Designing a nanobody against a LysR-type helix-turn-helix protein

The starting design was a nanobody (VHH) modelled against an HTH lysR-type domain-containing protein. All structures here were computed rather than measured, so read every effect on binding as a prediction.

Target sequence: MSKPRLKLHVRILSNDEIAFGPGKAELLEAIQRTGSISQAAKSMNMSYRRAWQLVDTMNQCFDSALVETQTGGTHGGGAVVTEFGQTILKKFRIMENQAAQAIQQDFDELSGLLKRKE

Starting nanobody: QVQLQESGGGLVQPGGSLRLSCAASGFTFSSYIMYWVRQAPEKGLEWVSTIFSDGNRKYYKESVKGRFTVSRDNAKNTLYLQMNSLKPEDAAQYYCATPDEDNVNEDNDYRGQGTQVTVSS

Co-folded model of the target and the binder:
Amino acid sequence: MSKPRLKLHVRILSNDEIAFGPGKAELLEAIQRTGSISQAAKSMNMSYRRAWQLVDTMNQCFDSALVETQTGGTHGGGAVVTEFGQTILKKFRIMENQAAQAIQQDFDELSGLLKRKE
Amino acid sequence: QVQLQESGGGLVQPGGSLRLSCAASGFTFSSYIMYWVRQAPEKGLEWVSTIFSDGNRKYYKESVKGRFTVSRDNAKNTLYLQMNSLKPEDAAQYYCATPDEDNVNEDNDYRGQGTQVTVSS
């Protein structure tokens, strides 16, 4: 039996560009896990080109790079999420939690009004 | 709901030109990366060009560099592809597309119905 769940999507816009959001956060976590943009992309079912474009967007939108590449490795070389990137990711996840907590009571009330179908 | 509608395809001779348009609605077009892909009969989707939201960062598949120009008009929510010096290998169904910025898995990308480009002598 599944219970109602809250799905919250937060996006940070800078100069009308989407600088950060759930997909970019997930990509940073995947790069941390794998040490590789190529492997992170595979784990998320995206092309290397797509992953590189997302990294480029993040690195351009913020004051410092969130991801740095290292001397070449297999399948597109090694990569690291910088200390600045880890800070951005941490703050973003905190923002998501705080936003969800702030609306939790109203969500619980709405959940009680959802129609039980079948 | 995201809607993308391509137009401007047609029949041209080798060396000819076409300008494709993609009308966008249902999202904040000016914030999204946009791209063109194409598909020849019984072939997979092939990336052609990407343009970032600022309209300045543009990237091209090597085989189309110098011949194709991607552009956007954010005030009109329209993406363009100017195709010059067309070759038979450029014949395909052309689609405009954009990522789902909340789920960046390419299976979740939005894509229009496409417009046909035919190149024949």
């Amino acid at each position: 039996m599944s219970k109602p769940r809250l799905k919250l999507h937060v996006r940070i816009l800078s100069n009308d560009e989407i600088a950060f959001g759930p997909g970019k956060a997930e990509l940073l976590e995947a790069i941390q896990r794998t040490g590789s943009i190529s492997q992170a992309a595979k784990s998320m079912n995206m092309s290397y080109r797509r992953a590189w474009q997302l990294v480029d967007t993040m690195n351009q939108c913020f004051d410092s790079a969130l991801v740095e590449t290292q001397t070449g490795g297999t399948h597109g070389g090694g990569a690291v999420v910088t200390e600045f990137g880890q800070t951005i990711l941490k703050k973003f996840r905190i923002m998501e939690n705080q936003a969800a907590q702030a609306i939790q009571q109203d969500f619980d009330e709405l959940s009680g009004l959802l129609k039980r179908k079948e | 709901q995201v809607q993308l509608q391509e137009s401007g395809g047609g029949l041209v001779q080798p060396g000819g030109s076409l300008r494709l348009s993609c009308a966008a609605s249902g999202f904040t077009f000016s914030s999204y990366i946009m791209y063109w892909v194409r598909q020849a009969p019984e072939k997979g989707l092939e990336w052609v060009s990407t343009i970032f939201s600022d309209g300045n960062r543009k990237y091209y598949k090597e085989s189309v560099k110098g011949r194709f120009t991607v552009s956007r008009d954010n005030a009109k929510n329209t993406l363009y592809l100017q195709m010059n010096s067309l070759k038979p290998e450029d014949a395909a169904q052309y689609y405009c597309a954009t990522p789902d910025e909340d789920n960046v898995n390419e299976d979740n990308d939005y894509r229009g119905q496409g417009t046909q480009v035919t190149v024949s002598s």

Numbering runs sequentially along each chain, not by an antibody scheme. The binder's CDR3 was acidic: Glu101 paired with target Lys24, Asp102 with target Arg11, and both Glu106 and Asp109 with target Arg50. Amid these charges, its Val104 occupied a nonpolar patch. CDR2 lay along the target helix bearing Gln53, Asp56 and Gln60, while CDR1 reached target Arg11, Asp16 and Ile18. All substitutions below are in the binder.

1. Phe52 to Val and Arg57 to Lys changed CDR2. Phe52 had rested on target Gln53, while Arg57 formed salt bridges with target Glu17 and Asp56 and a hydrogen bond with Gln60. The mutant ranked far worse than the start and had no reliable pose. Valine may have covered too little surface, or lysine may have failed to replace arginine's several hydrogen-bond donors.

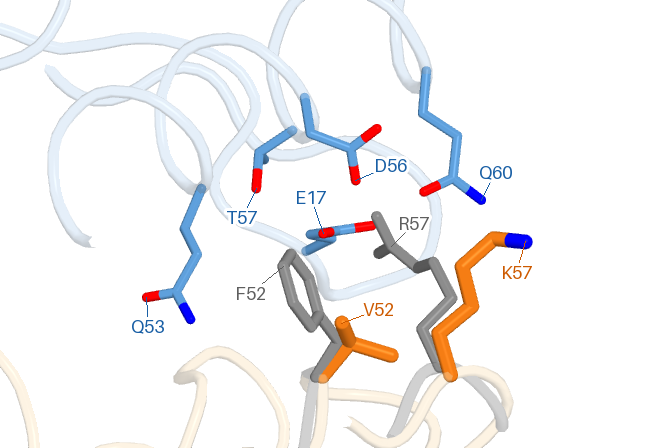
Phe52 to Val and Arg57 to Lys are overlaid on the earlier pose, with old side chains gray, new ones orange, and target residues including Gln53 and Asp56 blue. Each close-up shows one of several predicted models, with close polar atoms joined by dashes; the text follows the consensus of the predictions, so the two can differ.

2. Ser31 to Lys came with Asp102 to Gln. The serine had hydrogen-bonded to the backbone of target Asp16, and the aspartate had engaged target His9 and Arg11. This pair ranked far worse. No dependable complex emerged, perhaps because glutamine cannot form the salt bridge or because lysine crowded CDR1.

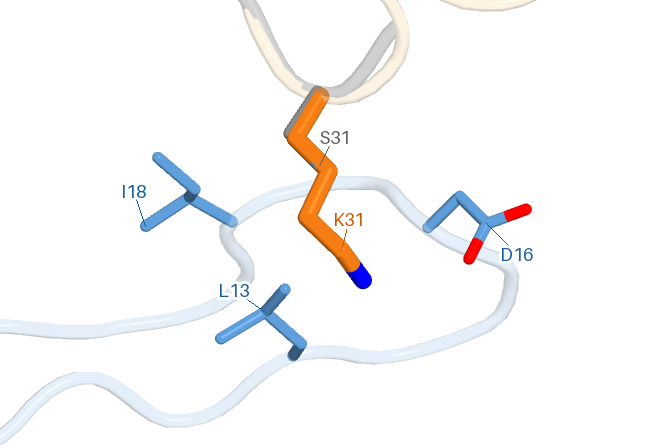
Ser31 to Lys is laid onto the earlier pose beside target Leu13, Asp16 and Ile18.

3. Phe52 to Leu replaced the ring on target Gln53, and Val104 to Asp replaced the side chain against target Gly23, Met46 and Leu54. The result was far worse, with the binder's placement uncertain. Burying a carboxylate in a nonpolar patch is costly, although losing the ring may also have mattered.

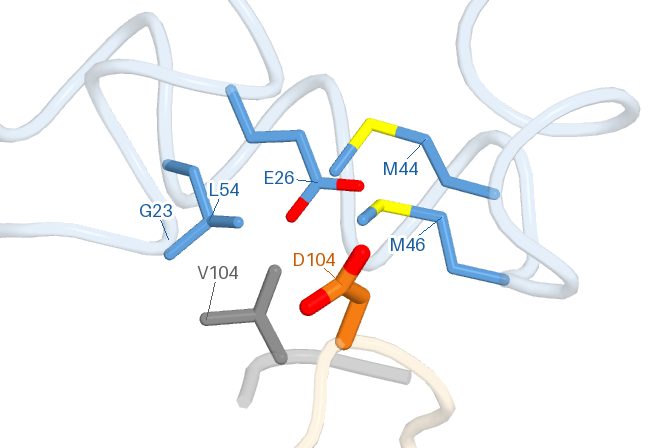
Val104 to Asp is superimposed on the earlier pose near target Gly23, Met46 and Leu54.

4. Tyr59 to Gly was paired with Glu101 to Asp. Tyr59 had leaned on target Trp52, and Glu101 had touched target Ile18 while pairing with Lys24. The mutant ranked worse and gave no trustworthy pose. Glycine offers no side chain and aspartate holds its charge on a shorter arm, so either could have cost a contact.

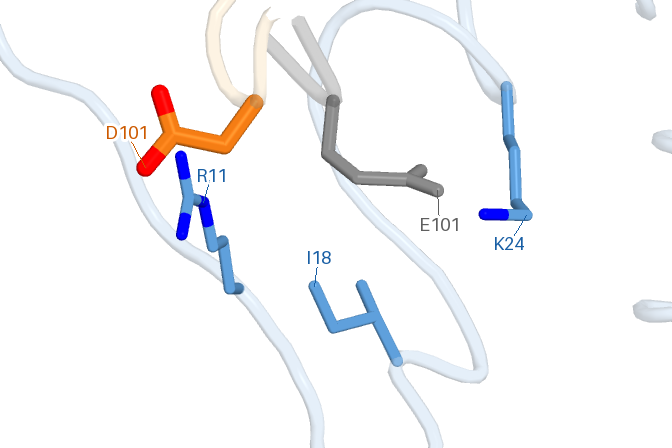
Glu101 to Asp appears on the earlier pose with target Arg11, Ile18 and Lys24.

5. Glu101 to Tyr and Asp109 to Ser replaced acids paired with target Lys24 and Arg50, respectively. The ranking was far worse, and the new contacts could not be established. Removing two negative charges probably made CDR3 a poorer match for this basic surface.

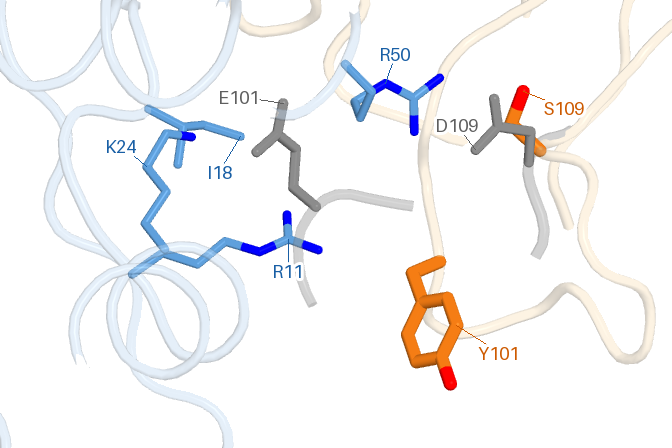
Glu101 to Tyr and Asp109 to Ser are overlaid on the earlier pose near target Lys24 and Arg50.

6. Ser31 to Gly accompanied Ser53 to Lys. Ser31 had contacted target Asp16 and Ile18, whereas Ser53 only grazed target Glu17. The mutant came out far worse, without a convincing pose. Glycine may have loosened CDR1, or lysine may have lacked room despite the nearby acid.

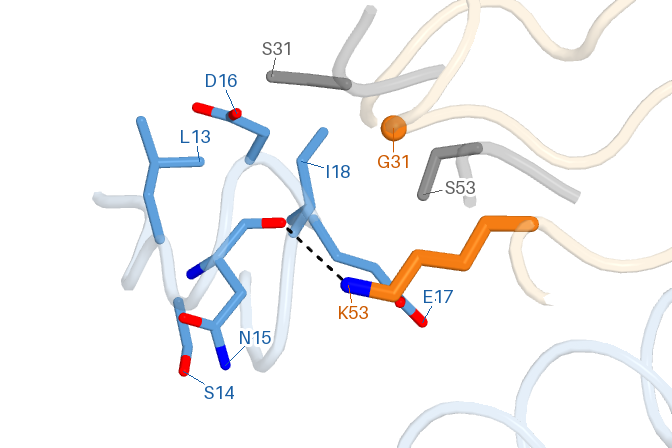
Ser31 to Gly and Ser53 to Lys are shown beside target Leu13 through Ile18.

7. Asp54 to Thr altered a residue with no lasting contact, and Val104 to Tyr altered the one against target Gly23, Met46 and Leu54. This mutant ranked better and replaced the start as the best design so far. Thr54 lay against target Asp16 and hydrogen-bonded to Glu17, while Tyr104 kept valine's contacts and added packing against target Arg50. Elsewhere, Tyr59 gained a hydrogen bond to target Asp56, but Ser31 lost its hydrogen bond, and the salt bridges to target Glu17 and Lys24 disappeared. Removing an acid beside two target acids may have helped, as may filling the patch more fully.

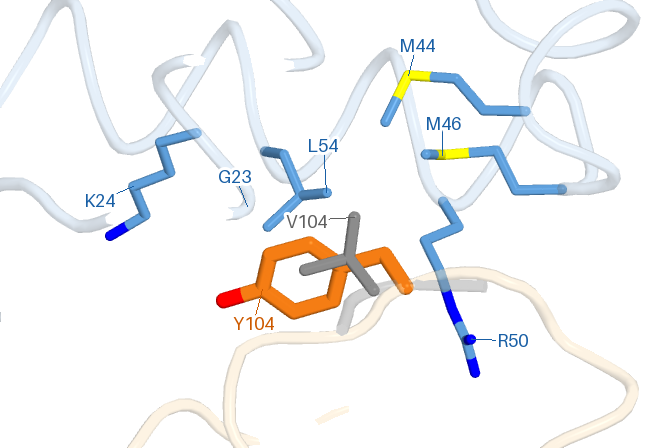
Val104 to Tyr is shown among target Gly23, Met46, Arg50 and Leu54.

8. Pro99 to Leu and Glu101 to Thr were made on that design, where Pro99 only brushed target Arg50 and Glu101 lightly touched target His9 and Arg11. The mutant ranked far worse and could not be placed reliably. Such faint contacts do not explain the result; a change in loop shape or charge might.

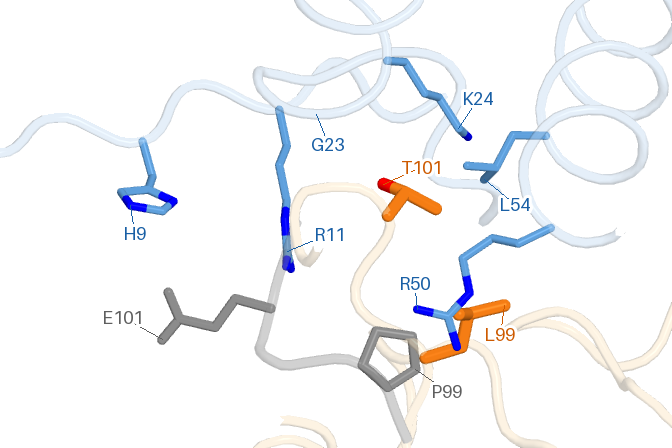
Pro99 to Leu and Glu101 to Thr are laid onto the earlier pose near target His9, Arg11 and Arg50.

9. Arg57 to Asn was combined with Tyr59 to Asn. Arg57 had contacted target Asp56, Thr57 and Gln60, and Tyr59 had contacted target Trp52, Gln53 and Asp56. Together they ranked far worse, leaving the pose unresolved. Two short, neutral amides probably could not cover the helix as a long cation and a ring had.

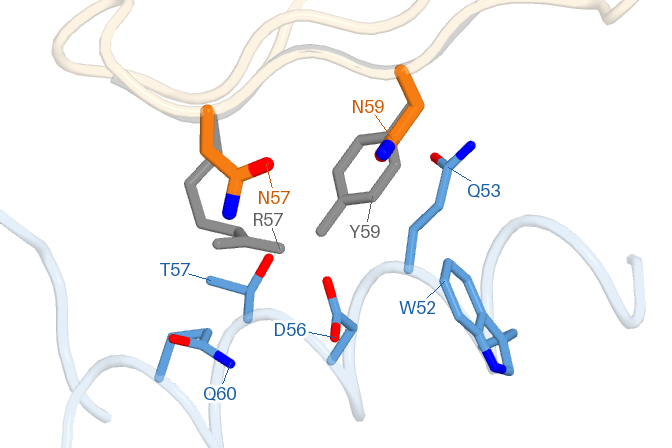
Arg57 to Asn and Tyr59 to Asn appear on the earlier pose along target Trp52, Asp56 and Gln60.

10. Pro99 to Val changed the residue skimming target Arg50, and Asn105 to Ser changed one that touched and hydrogen-bonded to target Asn45. The mutant ranked better, and both substitutions were carried forward. Val99 packed against target Arg50, Ser105 kept the hydrogen bond, and Glu101 regained its salt bridge to target Lys24. CDR3 may have settled more favorably, though neither substitution was tested alone.

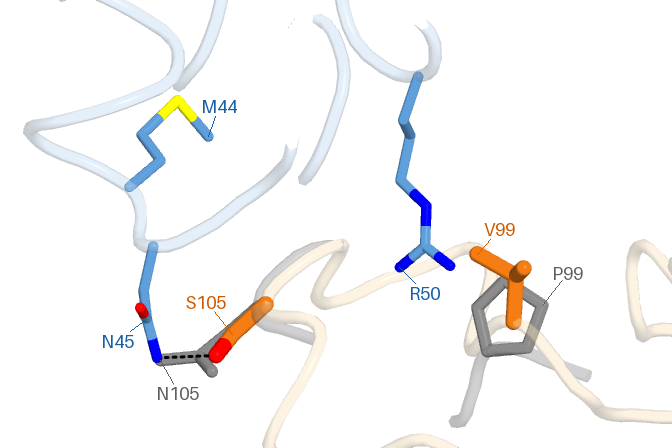
Pro99 to Val and Asn105 to Ser are shown with target Met44, Asn45 and Arg50.

11. Arg57 to Gln came with Ser105 to Trp. The arginine had lain against target Thr57 and Gln60, and the serine had bonded to target Asn45. This combination ranked far worse than the best design so far. With no credible pose, lost charge and added bulk both remained possible causes.

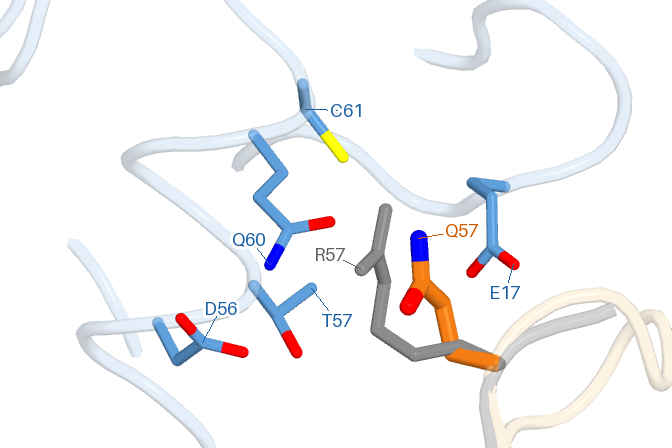
Arg57 to Gln is superimposed on the earlier pose near target Asp56, Thr57 and Gln60.

12. Glu101 to Asp was joined by Tyr104 to His. Glu101 had contacted target Ile18 and Lys24, while Tyr104 covered target Gly23, Lys24, Met46 and Leu54. The outcome was far worse, and the new contacts were uncertain. Aspartate may have fallen short of its partner, or the smaller, more polar histidine may have suited the patch poorly.

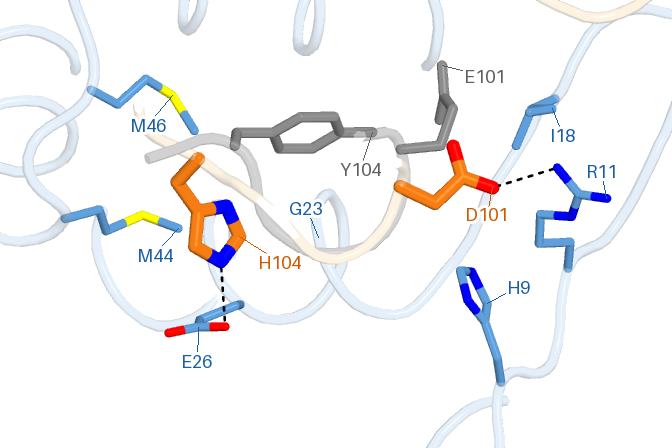
Glu101 to Asp and Tyr104 to His are shown near target Ile18, Gly23 and Met46.

13. Thr54 to Ser changed the residue on target Asp16 and Glu17, and Asn103 to Tyr changed one without a regular partner. The mutant ranked about the same and was not kept. Ser54 preserved threonine's contacts, and Tyr103 hydrogen-bonded to target Lys7 and His9. Those new bonds may only have repaid the cost of displacing water.

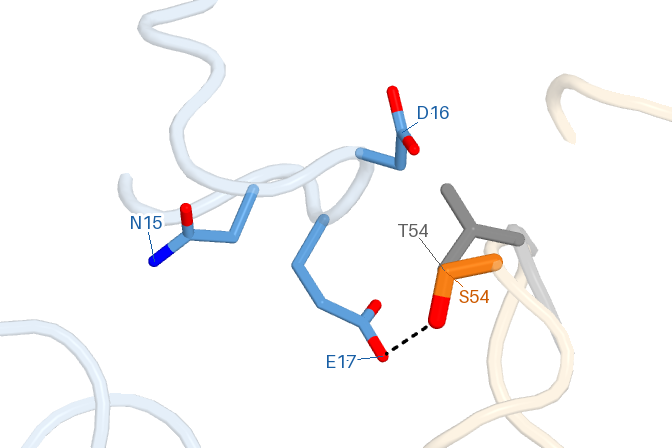
Thr54 to Ser is shown beside target Asn15, Asp16 and Glu17.

14. Thr54 to Ser was next paired with Asn56 to Arg. Thr54 had hydrogen-bonded to target Glu17, which Asn56 scarcely reached. Ranking better, this mutant became the best design so far. Ser54 kept that bond and added a backbone hydrogen bond to target Glu17, while Arg56 lay against target Asn15 and bonded to its backbone. A cation near two target acids plausibly helped, but its effect was not isolated from the serine's.

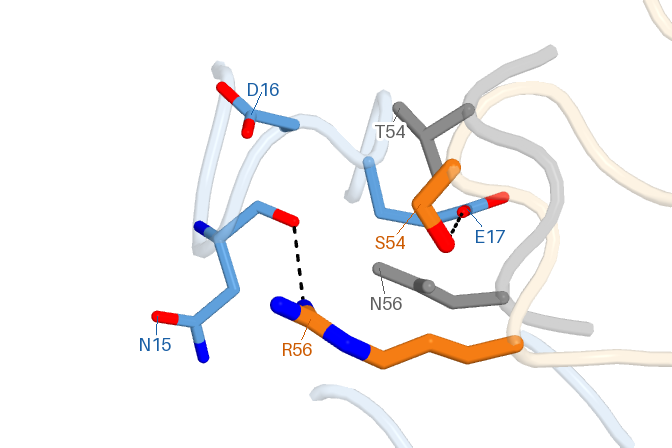
Thr54 to Ser and Asn56 to Arg are shown beside target Asn15, Asp16 and Glu17.

15. Arg57 to Ser and Glu101 to Ser replaced the salt-bridge partners of target Asp56 and Lys24, respectively. The mutant ranked far worse, with no clear binding arrangement. Serine likely lacked the reach and charge for these sites.

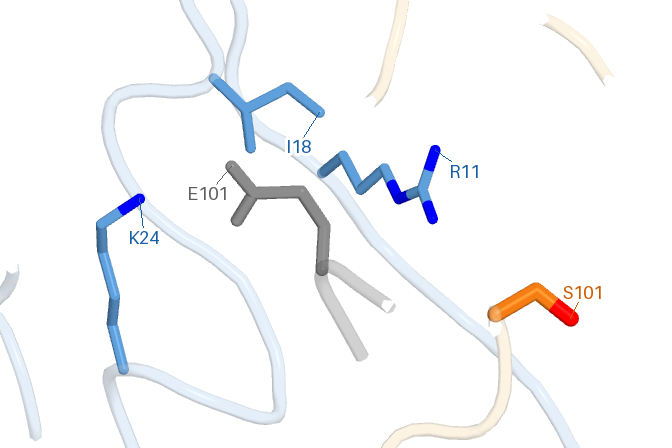
Glu101 to Ser is overlaid on the earlier pose near target Arg11, Ile18 and Lys24.

16. Phe52 to Tyr accompanied Tyr59 to Gln. Phe52 had packed against target Gln53, Leu54 and Thr57, and Tyr59 had hydrogen-bonded to target Asp56 and Thr57. The pair ranked far worse and yielded no reliable pose. The added hydroxyl may have lacked room, or glutamine may have been a poor substitute for a ring.

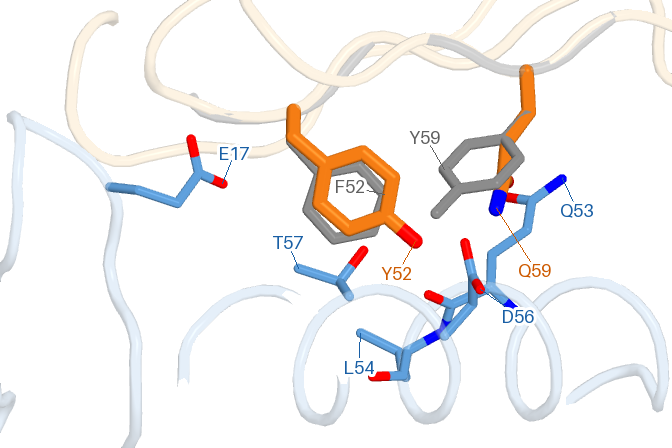
Phe52 to Tyr and Tyr59 to Gln appear on the earlier pose near target Gln53, Leu54, Asp56 and Thr57.

The best design overall was mutant 14, which ranked far better than the start and had a confidently predicted interface. It carried Asp54 to Ser, Asn56 to Arg, Pro99 to Val, Val104 to Tyr and Asn105 to Ser.

Final nanobody: QVQLQESGGGLVQPGGSLRLSCAASGFTFSSYIMYWVRQAPEKGLEWVSTIFSSGRRKYYKESVKGRFTVSRDNAKNTLYLQMNSLKPEDAAQYYCATVDEDNYSEDNDYRGQGTQVTVSS

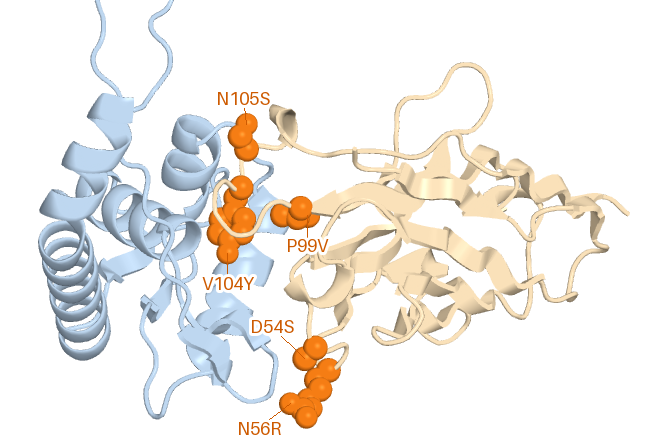
The final complex shows the target in pale blue, the binder in pale orange, and side chains that differ from the start as orange spheres.

Because substitutions came in pairs, preferences at single positions remain inferences. In CDR3, the predictions favor acids facing the target's basic residues: Glu101 for target Lys24, Asp102 for target Arg11, and Glu106 and Asp109 for target Arg50. They also favor a side chain with ample nonpolar surface, such as Tyr104, over target Gly23, Met46 and Leu54, with compact Val99 and Ser105 nearby.

In CDR2, the predictions favor aromatic Phe52 and Tyr59 and the long, positive Arg57 along the target helix. Beside target Asn15 through Glu17, they favor a small hydroxyl side chain at binder position 54 together with Arg56. They argue against neutralizing or shortening the CDR3 acids, putting a charge into the nonpolar patch, or replacing binder residues 52, 57 and 59, since every mutant that altered one of these three ranked worse or far worse.